Nanobody design against a HicA family toxin

The target is a type II toxin-antitoxin system HicA family toxin from Cyanobacteriota.

Target sequence: MPRKIRNYKAELIALGFVQRRGKGSHQNWKHPQLQLLITIAFTNGEDTPLYLEKLLKQAIQELETIAAEESEE

Starting nanobody, numbered sequentially along the chain: QVQLVETGGGLVQPGGSLKLSCAASGSDSIFNAMGWYRQAPGKQRELVATMNINGRIISEDSVKGRFTISRDNAKNTVYLQMNSLKPEDTAVYYCNAVGLLRRLEYYWGQGTQVTVSS

Predicted starting complex, target first:
């Protein structure tokens, strides 16, 4: 069962994403260490669509790579 | 091993207050996020409130203005001050911590029962 957008956003802040100012109904989320941008156009009570979960999975993989490289030094 | 230990649950009358505490042991690192989830009988576990290392908070709409999350990073401890409690707040409350050292890791406590009833 897909998680709610509220829970998705909770993971974004845990990872260090910051919500940037946007226009209209779109929320832009950016992580200072990453190039990708996550744009959310859903309300907190809606289900998280699969493409957002794939973006989050990509972001986690990138952050884990950065963390692992730092520990090797 | 990281262990999360919740305290502060109990039975309280509607309108009352409780303060939950959760201390993490087995890690010297400050967690990326610490927070609280709850699960009522027959329902899925749901977010109550979480706070990241920078102090950013996300909380469930139904608890805004009534529940306050705080952290003491020196003690690796997260708190939940629960005011104006209602019977619908009755649940097992679980502490959660999120860390990213080499891999993203999620940690959970065993839970503490909160019961709001006359």
């Amino acid at each position: 069962m897909p998680r709610k957008i509220r829970n998705y956003k909770a993971e974004l802040i845990a990872l260090g994403f910051v919500q940037r100012r946007g226009k209209g109904s779109h929320q832009n989320w950016k992580h200072p260490q990453l190039q990708l941008l996550i744009t959310i156009a859903f309300t907190n009570g809606e289900d998280t669509p699969l493409y957002l979960e794939k973006l989050l999975k990509q972001a986690i993989q990138e952050l884990e790579t950065i963390a692992a490289e730092e520990s090797e030094e | 091993q990281v262990q999360l230990v919740e305290t502060g649950g109990g039975l309280v009358q509607p309108g009352g207050s409780l303060k939950l505490s959760c201390a993490a042991s087995g890690s010297d690192s400050i967690f990326n996020a610490m927070g609280w989830y709850r699960q009522a009988p027959g329902k899925q576990r749901e977010l109550v409130a979480t706070m990241n290392i920078n102090g950013r908070i996300i909380s469930e709409d139904s608890v805004k203005g009534r529940f306050t999350i705080s952290r003491d990073n020196a003690k690796n401890t997260v708190y939940l001050q629960m005011n104006s409690l209602k019977p619908e707040d009755t649940a097992v409350y679980y502490c959660n911590a999120v860390g990213l050292l080499r891999r993203l890791e999620y940690y959970w406590g065993q839970g503490t029962q909160v019961t709001v009833s006359s």

Every structure and binding outcome here is computed, and none is measured.

1. Do L100I and L101M, in CDR3, bring about stronger predicted binding than that of the starting design? Result: No, it weakens. The binder's Leu100 originally rests against the target's helical Glu64, while Leu101 grazes Ala67. The variant has no reliable pose. Both substitutions stay hydrophobic, so side-chain shape may matter here. The starting sequence remains the working design.

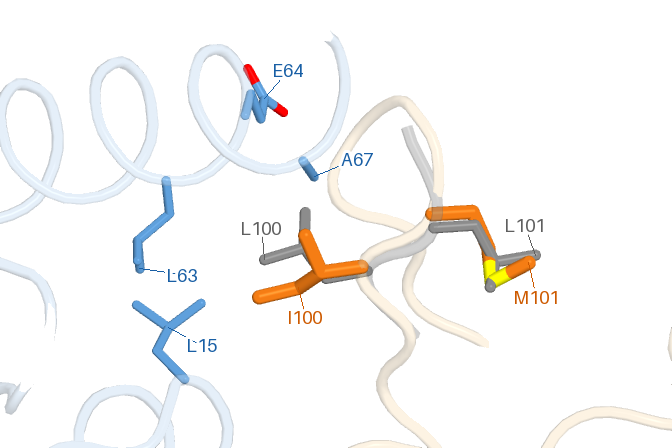
L100I and L101M near the target's Glu64 and Ala67, with old side chains gray, new ones orange and target residues blue. In every panel, a dashed line is a polar contact in that particular model; the description keeps to bonds found in a majority of the models.

2. Is predicted complex formation favoured or disfavoured by L100E and R102G in CDR3? Result: Strongly disfavoured. The working design has Leu100 against the target's Glu64 and Arg102 hydrogen-bonded to its Ser71; the variant cannot be placed with confidence. A carboxylate beside Glu64 would probably be repelled, and glycine has no side chain to reach Ser71.

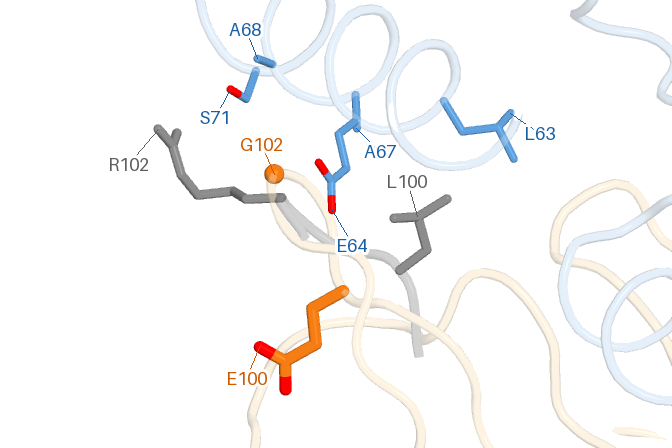
L100E and R102G with the target's Glu64, Ala67 and Ser71.

3. Do R56S and I58V, in CDR2, render the binder less effective at binding in the model? Result: Yes, less effective. Arg56 lies against the target's Val18, but serine finds no lasting contact. Ile58 covers the target's Lys9 and Ile13, whereas valine, one carbon smaller, keeps only Ile13. Both substitutions reduce packing, which may explain the loss.

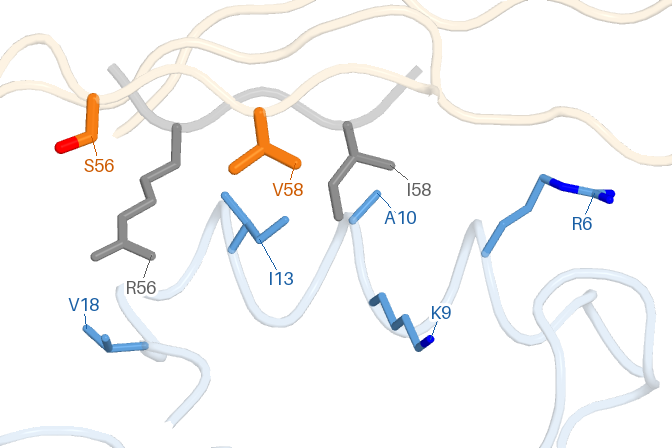
R56S and I58V with the target's Lys9, Ile13 and Val18.

4. Do N32F in CDR1 and N52W in CDR2 strengthen predicted binding? Result: No, it weakens greatly. Asn32 only brushes the target's Ala14, but Asn52 both packs against Ile13 and hydrogen-bonds to its backbone. No dependable pose emerges for the variant. A small amide suits such a close approach to the backbone, and two bulky rings probably crowd it.

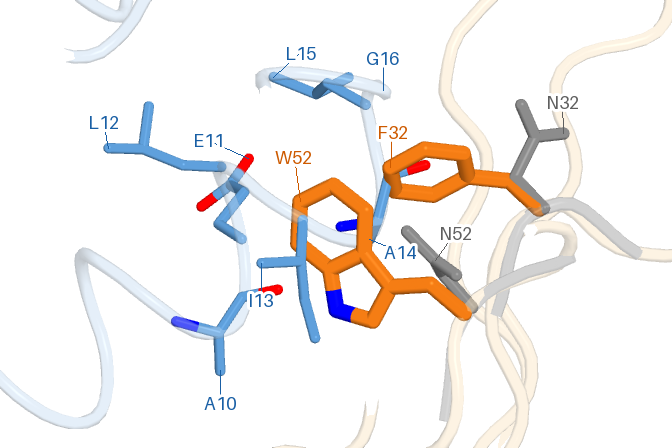
N32F and N52W, overlaid on the earlier design's pose, near the target's Ile13 and Ala14.

5. Is modelled complex formation favoured or disfavoured by S59D in CDR2 and E105T in CDR3? Result: Favoured, and this variant becomes the working design. Binder position 59 skims the target's Arg6 before and after, and position 105 has no stable contact either way. Ile58 additionally reaches the target's Ala10. A negative charge near Arg6 might help, but the contacts do little to explain the gain.

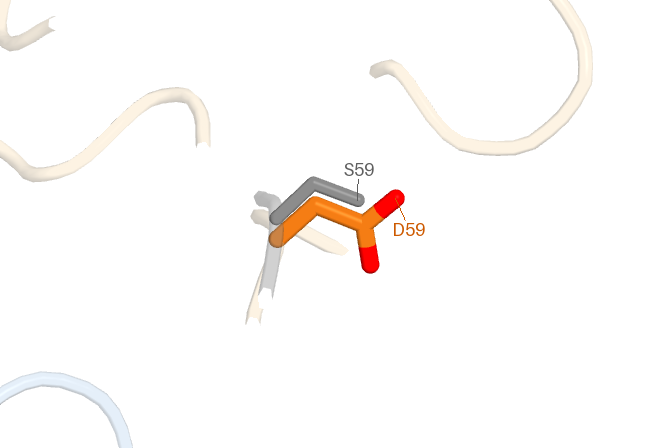
S59D, with no target residue close enough to be drawn.

6. Do N52D in CDR2, with L104N and Y106N in CDR3, make the binder less effective in the prediction? Result: Yes, far less effective. Three anchors change together: Asn52 bonds to the backbone of the target's Ile13, Tyr106 bonds to Glu11, and Leu104 packs against Leu15 and Ile60 while its backbone bonds to Glu64. The variant's position is uncertain. Aspartate cannot donate a hydrogen bond as asparagine does, and the shorter, polar CDR3 residues probably sacrifice packing and reach.

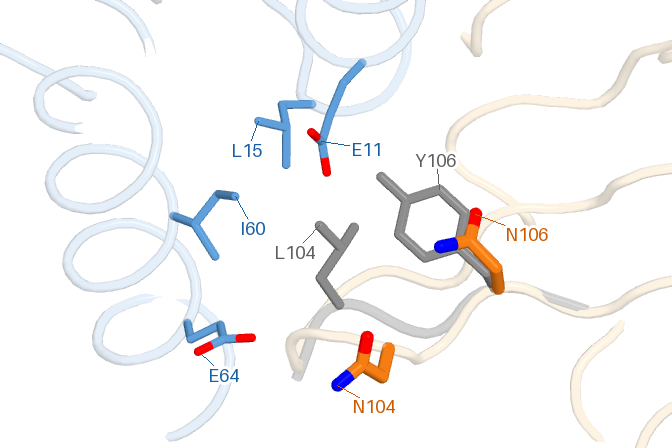
L104N and Y106N, overlaid on the earlier design's pose, with the target's Glu11, Leu15, Ile60 and Glu64.

7. Do N32S in CDR1 and D59Y in CDR2 bring about stronger predicted binding than that of the working design? Result: No, it is much weaker. In the working design, Asn32 now hydrogen-bonds to the backbone of the target's Ala14, and Asp59 lightly touches Arg6. The model cannot settle on a pose for the variant. Serine may be too short for that bond, and tyrosine removes a negative charge near Arg6.

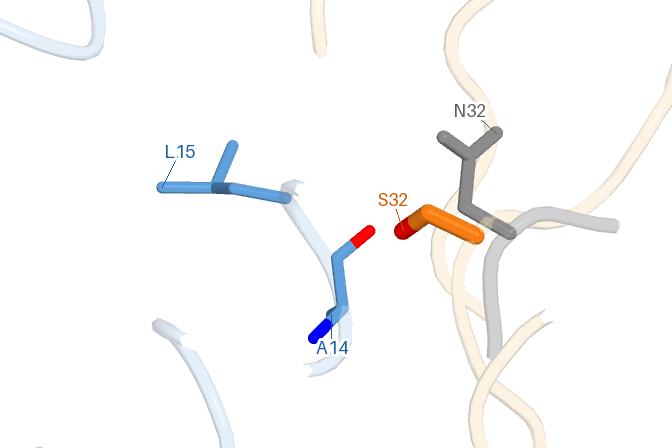
N32S, overlaid on the earlier design's pose, beside the target's Ala14 and Leu15.

8. Is predicted complex formation favoured or disfavoured by I57V in CDR2 and Y106R in CDR3? Result: Heavily disfavoured. Ile57 has just a glancing contact with the target's Ile13, while Tyr106 hydrogen-bonds to Glu11. Arginine might seem a natural partner for glutamate, yet the variant has no trustworthy pose. A ring may position the bond better than a flexible chain, though I57V could also contribute.

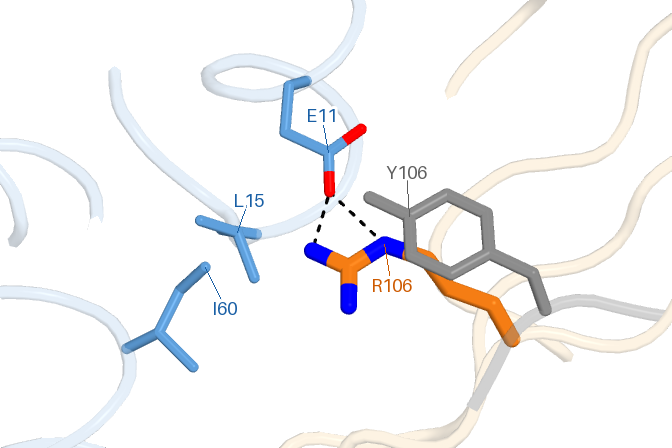
Y106R with the target's Glu11, Leu15 and Ile60.

9. Do I58V and D59P, in CDR2, render the binder less effective in the model? Result: Yes, much less. Ile58 covers the target's Lys9, Ala10 and Ile13, but neither Val58 nor Pro59 holds a contact. The binder's Leu47 and Glu60 also lose the target's Arg6, and its Thr50 loses Ala10. Proline restricts the backbone and lacks an amide hydrogen, so it may distort this whole stretch.

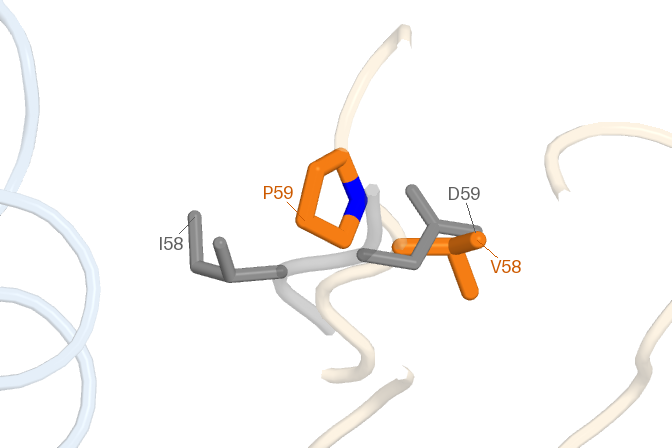
I58V and D59P, with the old binder overlaid on the new pose and no target residue close enough to be drawn.

10. Does I57E in CDR2, with L101I and R103E in CDR3, strengthen predicted binding? Result: No, it falls sharply. The contacts hardly change: binder position 57 still grazes the target's Ile13, 101 still grazes Ala67 though no longer Ala68, and 103 still lies against Glu64. The binder's Leu47 even gains the target's Ala10. Charge is a plausible cause, since R103E puts a negative group beside Glu64 in place of a positive one.

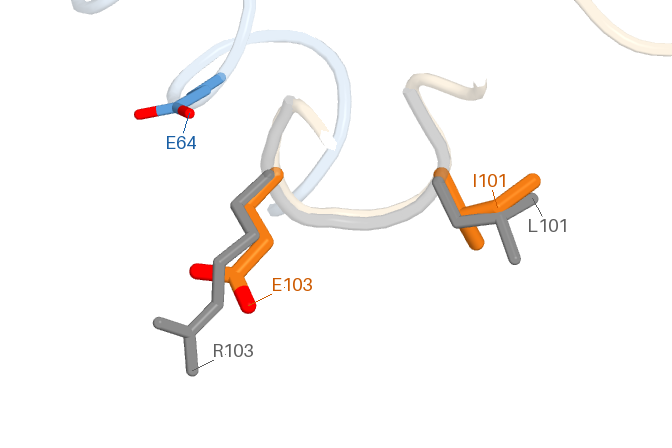
L101I and R103E with the target's Glu64.

11. Is modelled complex formation favoured or disfavoured by I58L in CDR2 and L104Y in CDR3? Result: Disfavoured. Leu58 keeps isoleucine's partners on the target. Tyr104 retains the target's Leu15 and the backbone bond to Glu64, but packs against Glu64 instead of Ile60. In the framework, Leu47 shifts from the target's Arg6 to Ala10, and Asp61 loses a salt bridge to Arg6. These shifts may be the cost, but neither substitution can be singled out.

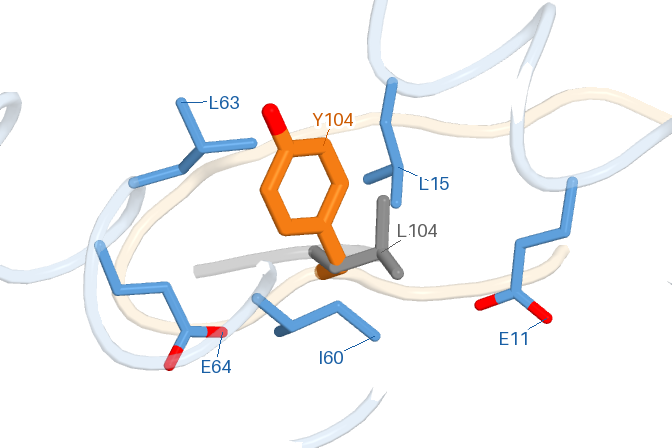
L104Y among the target's Glu11, Leu15, Ile60 and Glu64.

12. Do I58L in CDR2 and R102F in CDR3 make the binder less effective in the prediction? Result: Yes, less effective. Leu58 again covers the target's Lys9, Ala10 and Ile13. Phe102 packs against Ala68, replacing arginine's faint contacts with Glu64 and Ser71. The binder's Glu46 takes over the Arg6 salt bridge from Asp61, while its Gln44 and Leu47 reach the target's Met1 and Asn7. Both I58L variants lose the Asp61 bridge, hinting that leucine changes how the framework sits.

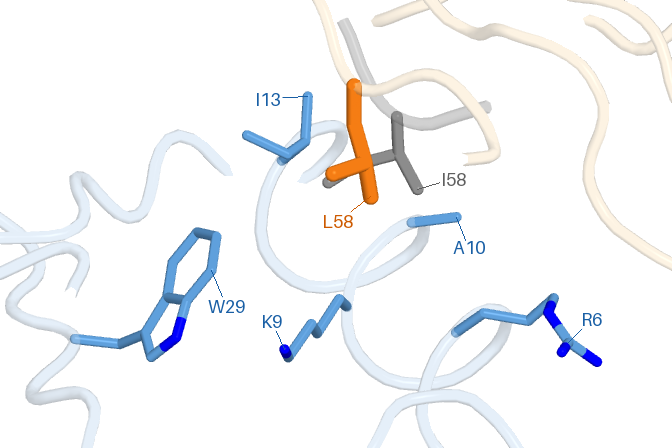
I58L with the target's Arg6, Lys9, Ala10 and Ile13.

13. Do R56I and I57T in CDR2, with G99L in CDR3, bring about stronger predicted binding? Result: Yes, and the variant becomes the working design. Arg56 brushes the target's Ile13, Val18, Gln19 and Trp29, whereas Ile56 brushes only Ile13, as position 57 continues to do. Position 99 has no persistent contact before or after, and Ile58 loses the target's Ala10. The contacts do not explain the gain; replacing glycine might stiffen CDR3.

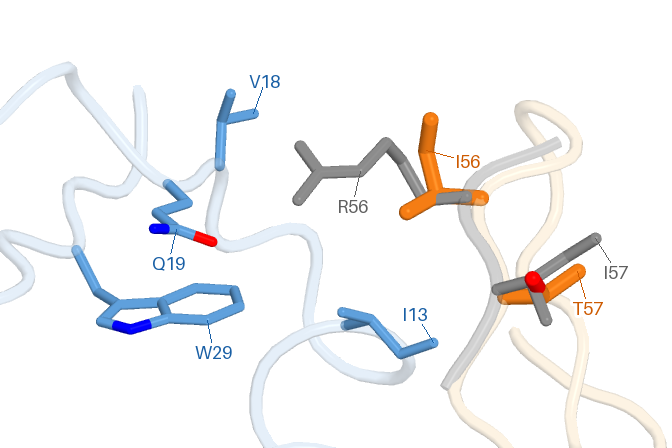
R56I and I57T near the target's Ile13, Val18, Gln19 and Trp29.

14. Is predicted complex formation favoured or disfavoured by R102G and L104F in CDR3? Result: Strongly disfavoured. Phe104 keeps the target's Leu15 and the backbone bond to Glu64, but trades Ile60 for Leu63. Gly102 stays loosely near the helix but gives up arginine's light contacts with Ser71 and Glu72. Losing Ile60 packing, or a positive charge beside this acidic stretch, could each be responsible.

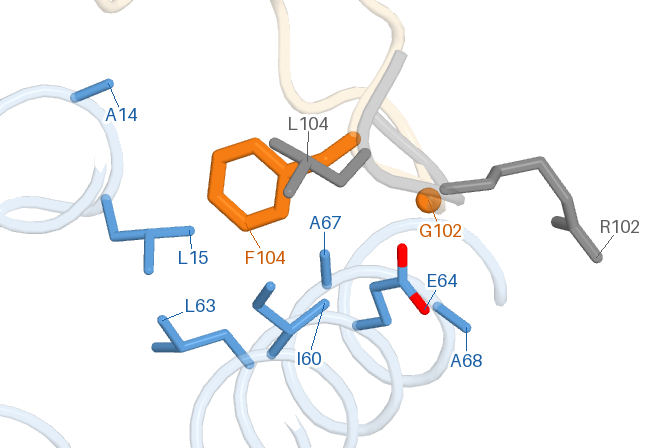
R102G and L104F with the target's Leu15, Ile60, Leu63 and Glu64.

15. Do L100R and L104P, in CDR3, render the binder less effective in the model? Result: Yes, far less. Leu100 packs against the target's Glu64 and Ala67, whereas arginine merely skims Leu15, Gln33 and Leu63. Pro104 still covers Leu15 and Ile60 but, having no amide hydrogen, loses the backbone bond to Glu64. The binder's Asp61 also loses its salt bridge. Hydrophobic contact at 104 may not suffice alone.

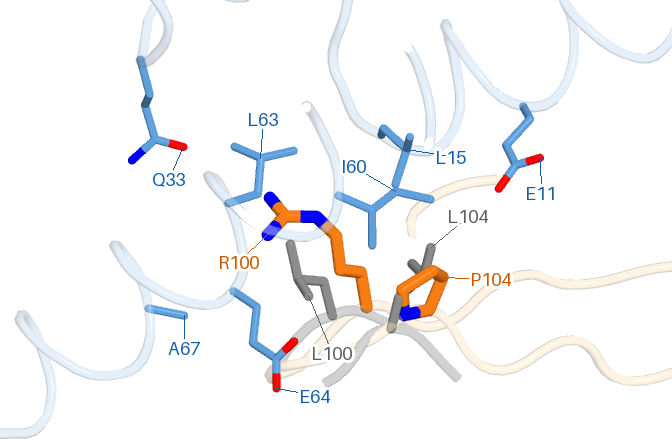
L100R and L104P with the target's Leu15, Gln33, Ile60 and Glu64.

16. Do T50R in CDR2 and L104E in CDR3 strengthen predicted binding? Result: No, it weakens greatly. Thr50 sits against the target's small Ala10, and Leu104 against Leu15 and Ile60. The variant yields no reliable pose. Arginine probably lacks room, while glutamate would bring a charge onto a hydrophobic patch flanked by the target's Glu11 and Glu64.

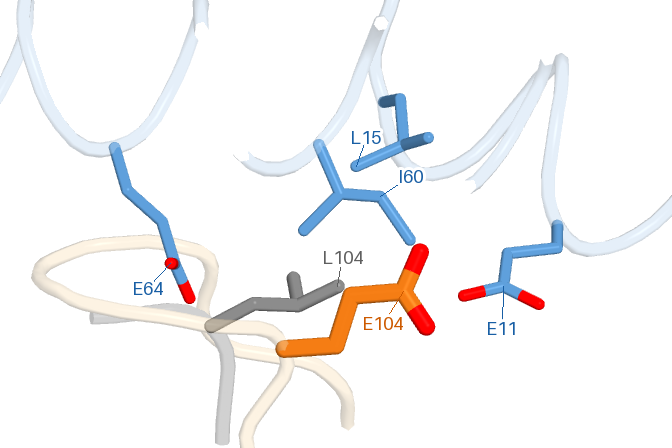
L104E, overlaid on the earlier design's pose, with the target's Glu11, Leu15, Ile60 and Glu64.

17. Is modelled complex formation favoured or disfavoured by I58F in CDR2 and V98W in CDR3? Result: Heavily disfavoured. Phe58 keeps the target's Lys9 and Ile13, and Trp98 adds Glu11 to valine's contact with Ala14. The binder's Gln44 and Leu47 gain contacts, but Asp61 loses its bridge to the target's Arg6. The larger rings may push the binder out of its preferred seat, even as they touch more.

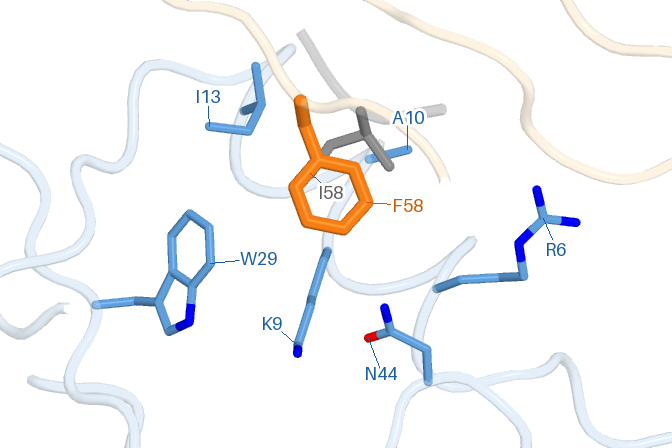
I58F with the target's Arg6, Lys9, Ala10 and Ile13.

18. Do R103N and L104S, in CDR3, make the binder less effective in the prediction? Result: Yes, much less. Arg103 only grazes the target's Glu64, while Leu104 covers Leu15 and Ile60. The variant cannot be placed reliably. Serine probably leaves that patch uncovered, in line with the asparagine and glutamate variants, and the lost positive charge may add to the cost.

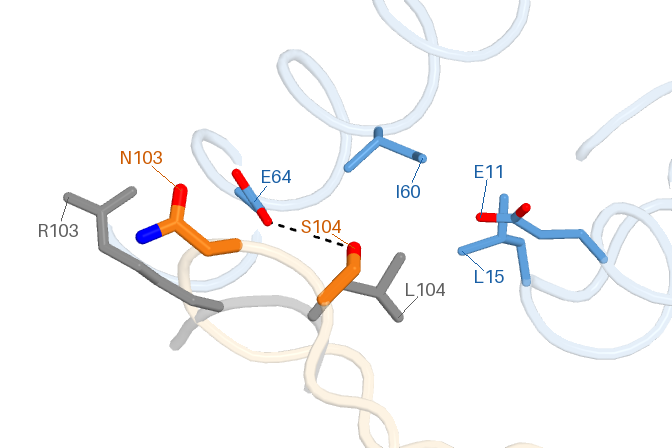
R103N and L104S, overlaid on the earlier design's pose, with the target's Leu15, Ile60 and Glu64.

19. Do L104Y and Y106H, in CDR3, bring about stronger predicted binding than that of the working design? Result: Yes, and the variant is carried forward. Tyr104 keeps leucine's contacts with the target's Leu15, Ile60 and Glu64, adds packing against Glu11 and Ala14, and hydrogen-bonds to Glu11. His106 preserves that position's own bond to Glu11. Variant 11 also carries L104Y but loses Ile60, so context seems to matter: the smaller histidine may leave tyrosine room, although the two variants differ elsewhere too.

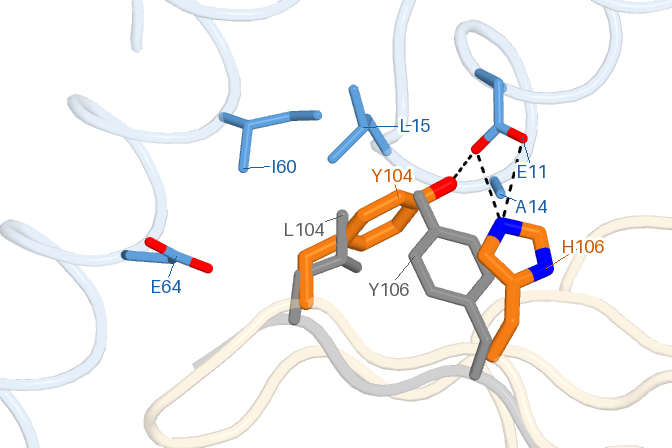
L104Y and Y106H with the target's Glu11, Ala14, Leu15, Ile60 and Glu64.

Variant 19 is the best design overall, carrying R56I, I57T, S59D, G99L, L104Y, E105T and Y106H. It is predicted to bind far better than the start, with a confidently modelled interface.

Final sequence: QVQLVETGGGLVQPGGSLKLSCAASGSDSIFNAMGWYRQAPGKQRELVATMNINGITIDEDSVKGRFTISRDNAKNTVYLQMNSLKPEDTAVYYCNAVLLLRRYTHYWGQGTQVTVSS

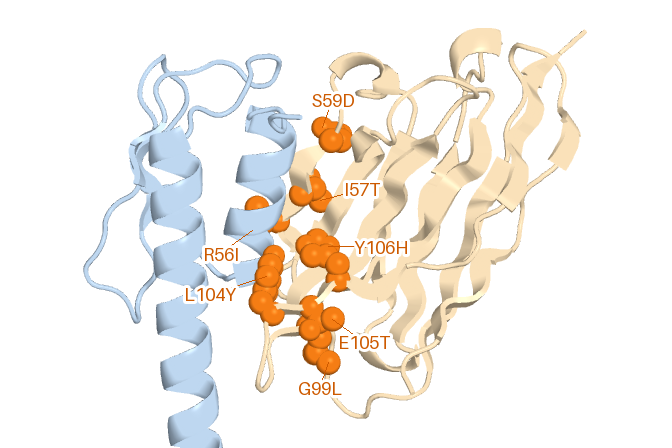
The final complex, with the target pale blue, the binder pale orange and side chains that differ from the start as orange spheres.

What does this target want from a binder? The predictions favour coverage of two helical stretches, Arg6 to Leu15 and Ile60 to Ala67. Binder position 104 spans both, and suits a side chain that covers the target's Leu15 and Ile60 while leaving the backbone free to bond to Glu64. Leucine serves, and tyrosine paired with His106 does better, both rings hydrogen-bonding to Glu11. The binder's Leu100 adds packing against Glu64.

Along the first helix, the predictions favour compact binder residues: Ala33 and Val98 against the target's Ala14, Thr50 against Ala10, Ile58 against Lys9 and Ile13, and the Asn52 amide at the Ile13 backbone. The target's Arg6 is met by the binder's Leu47, Glu60 and salt-bridging Asp61.

Since substitutions always come in groups, the cautions are inferences. The predictions argue against small polar residues, glutamate or proline at binder position 104, acids at 100 or 103, removing Arg102, replacing Ile58, proline at 59, and bulky side chains at 50, 52 or 98.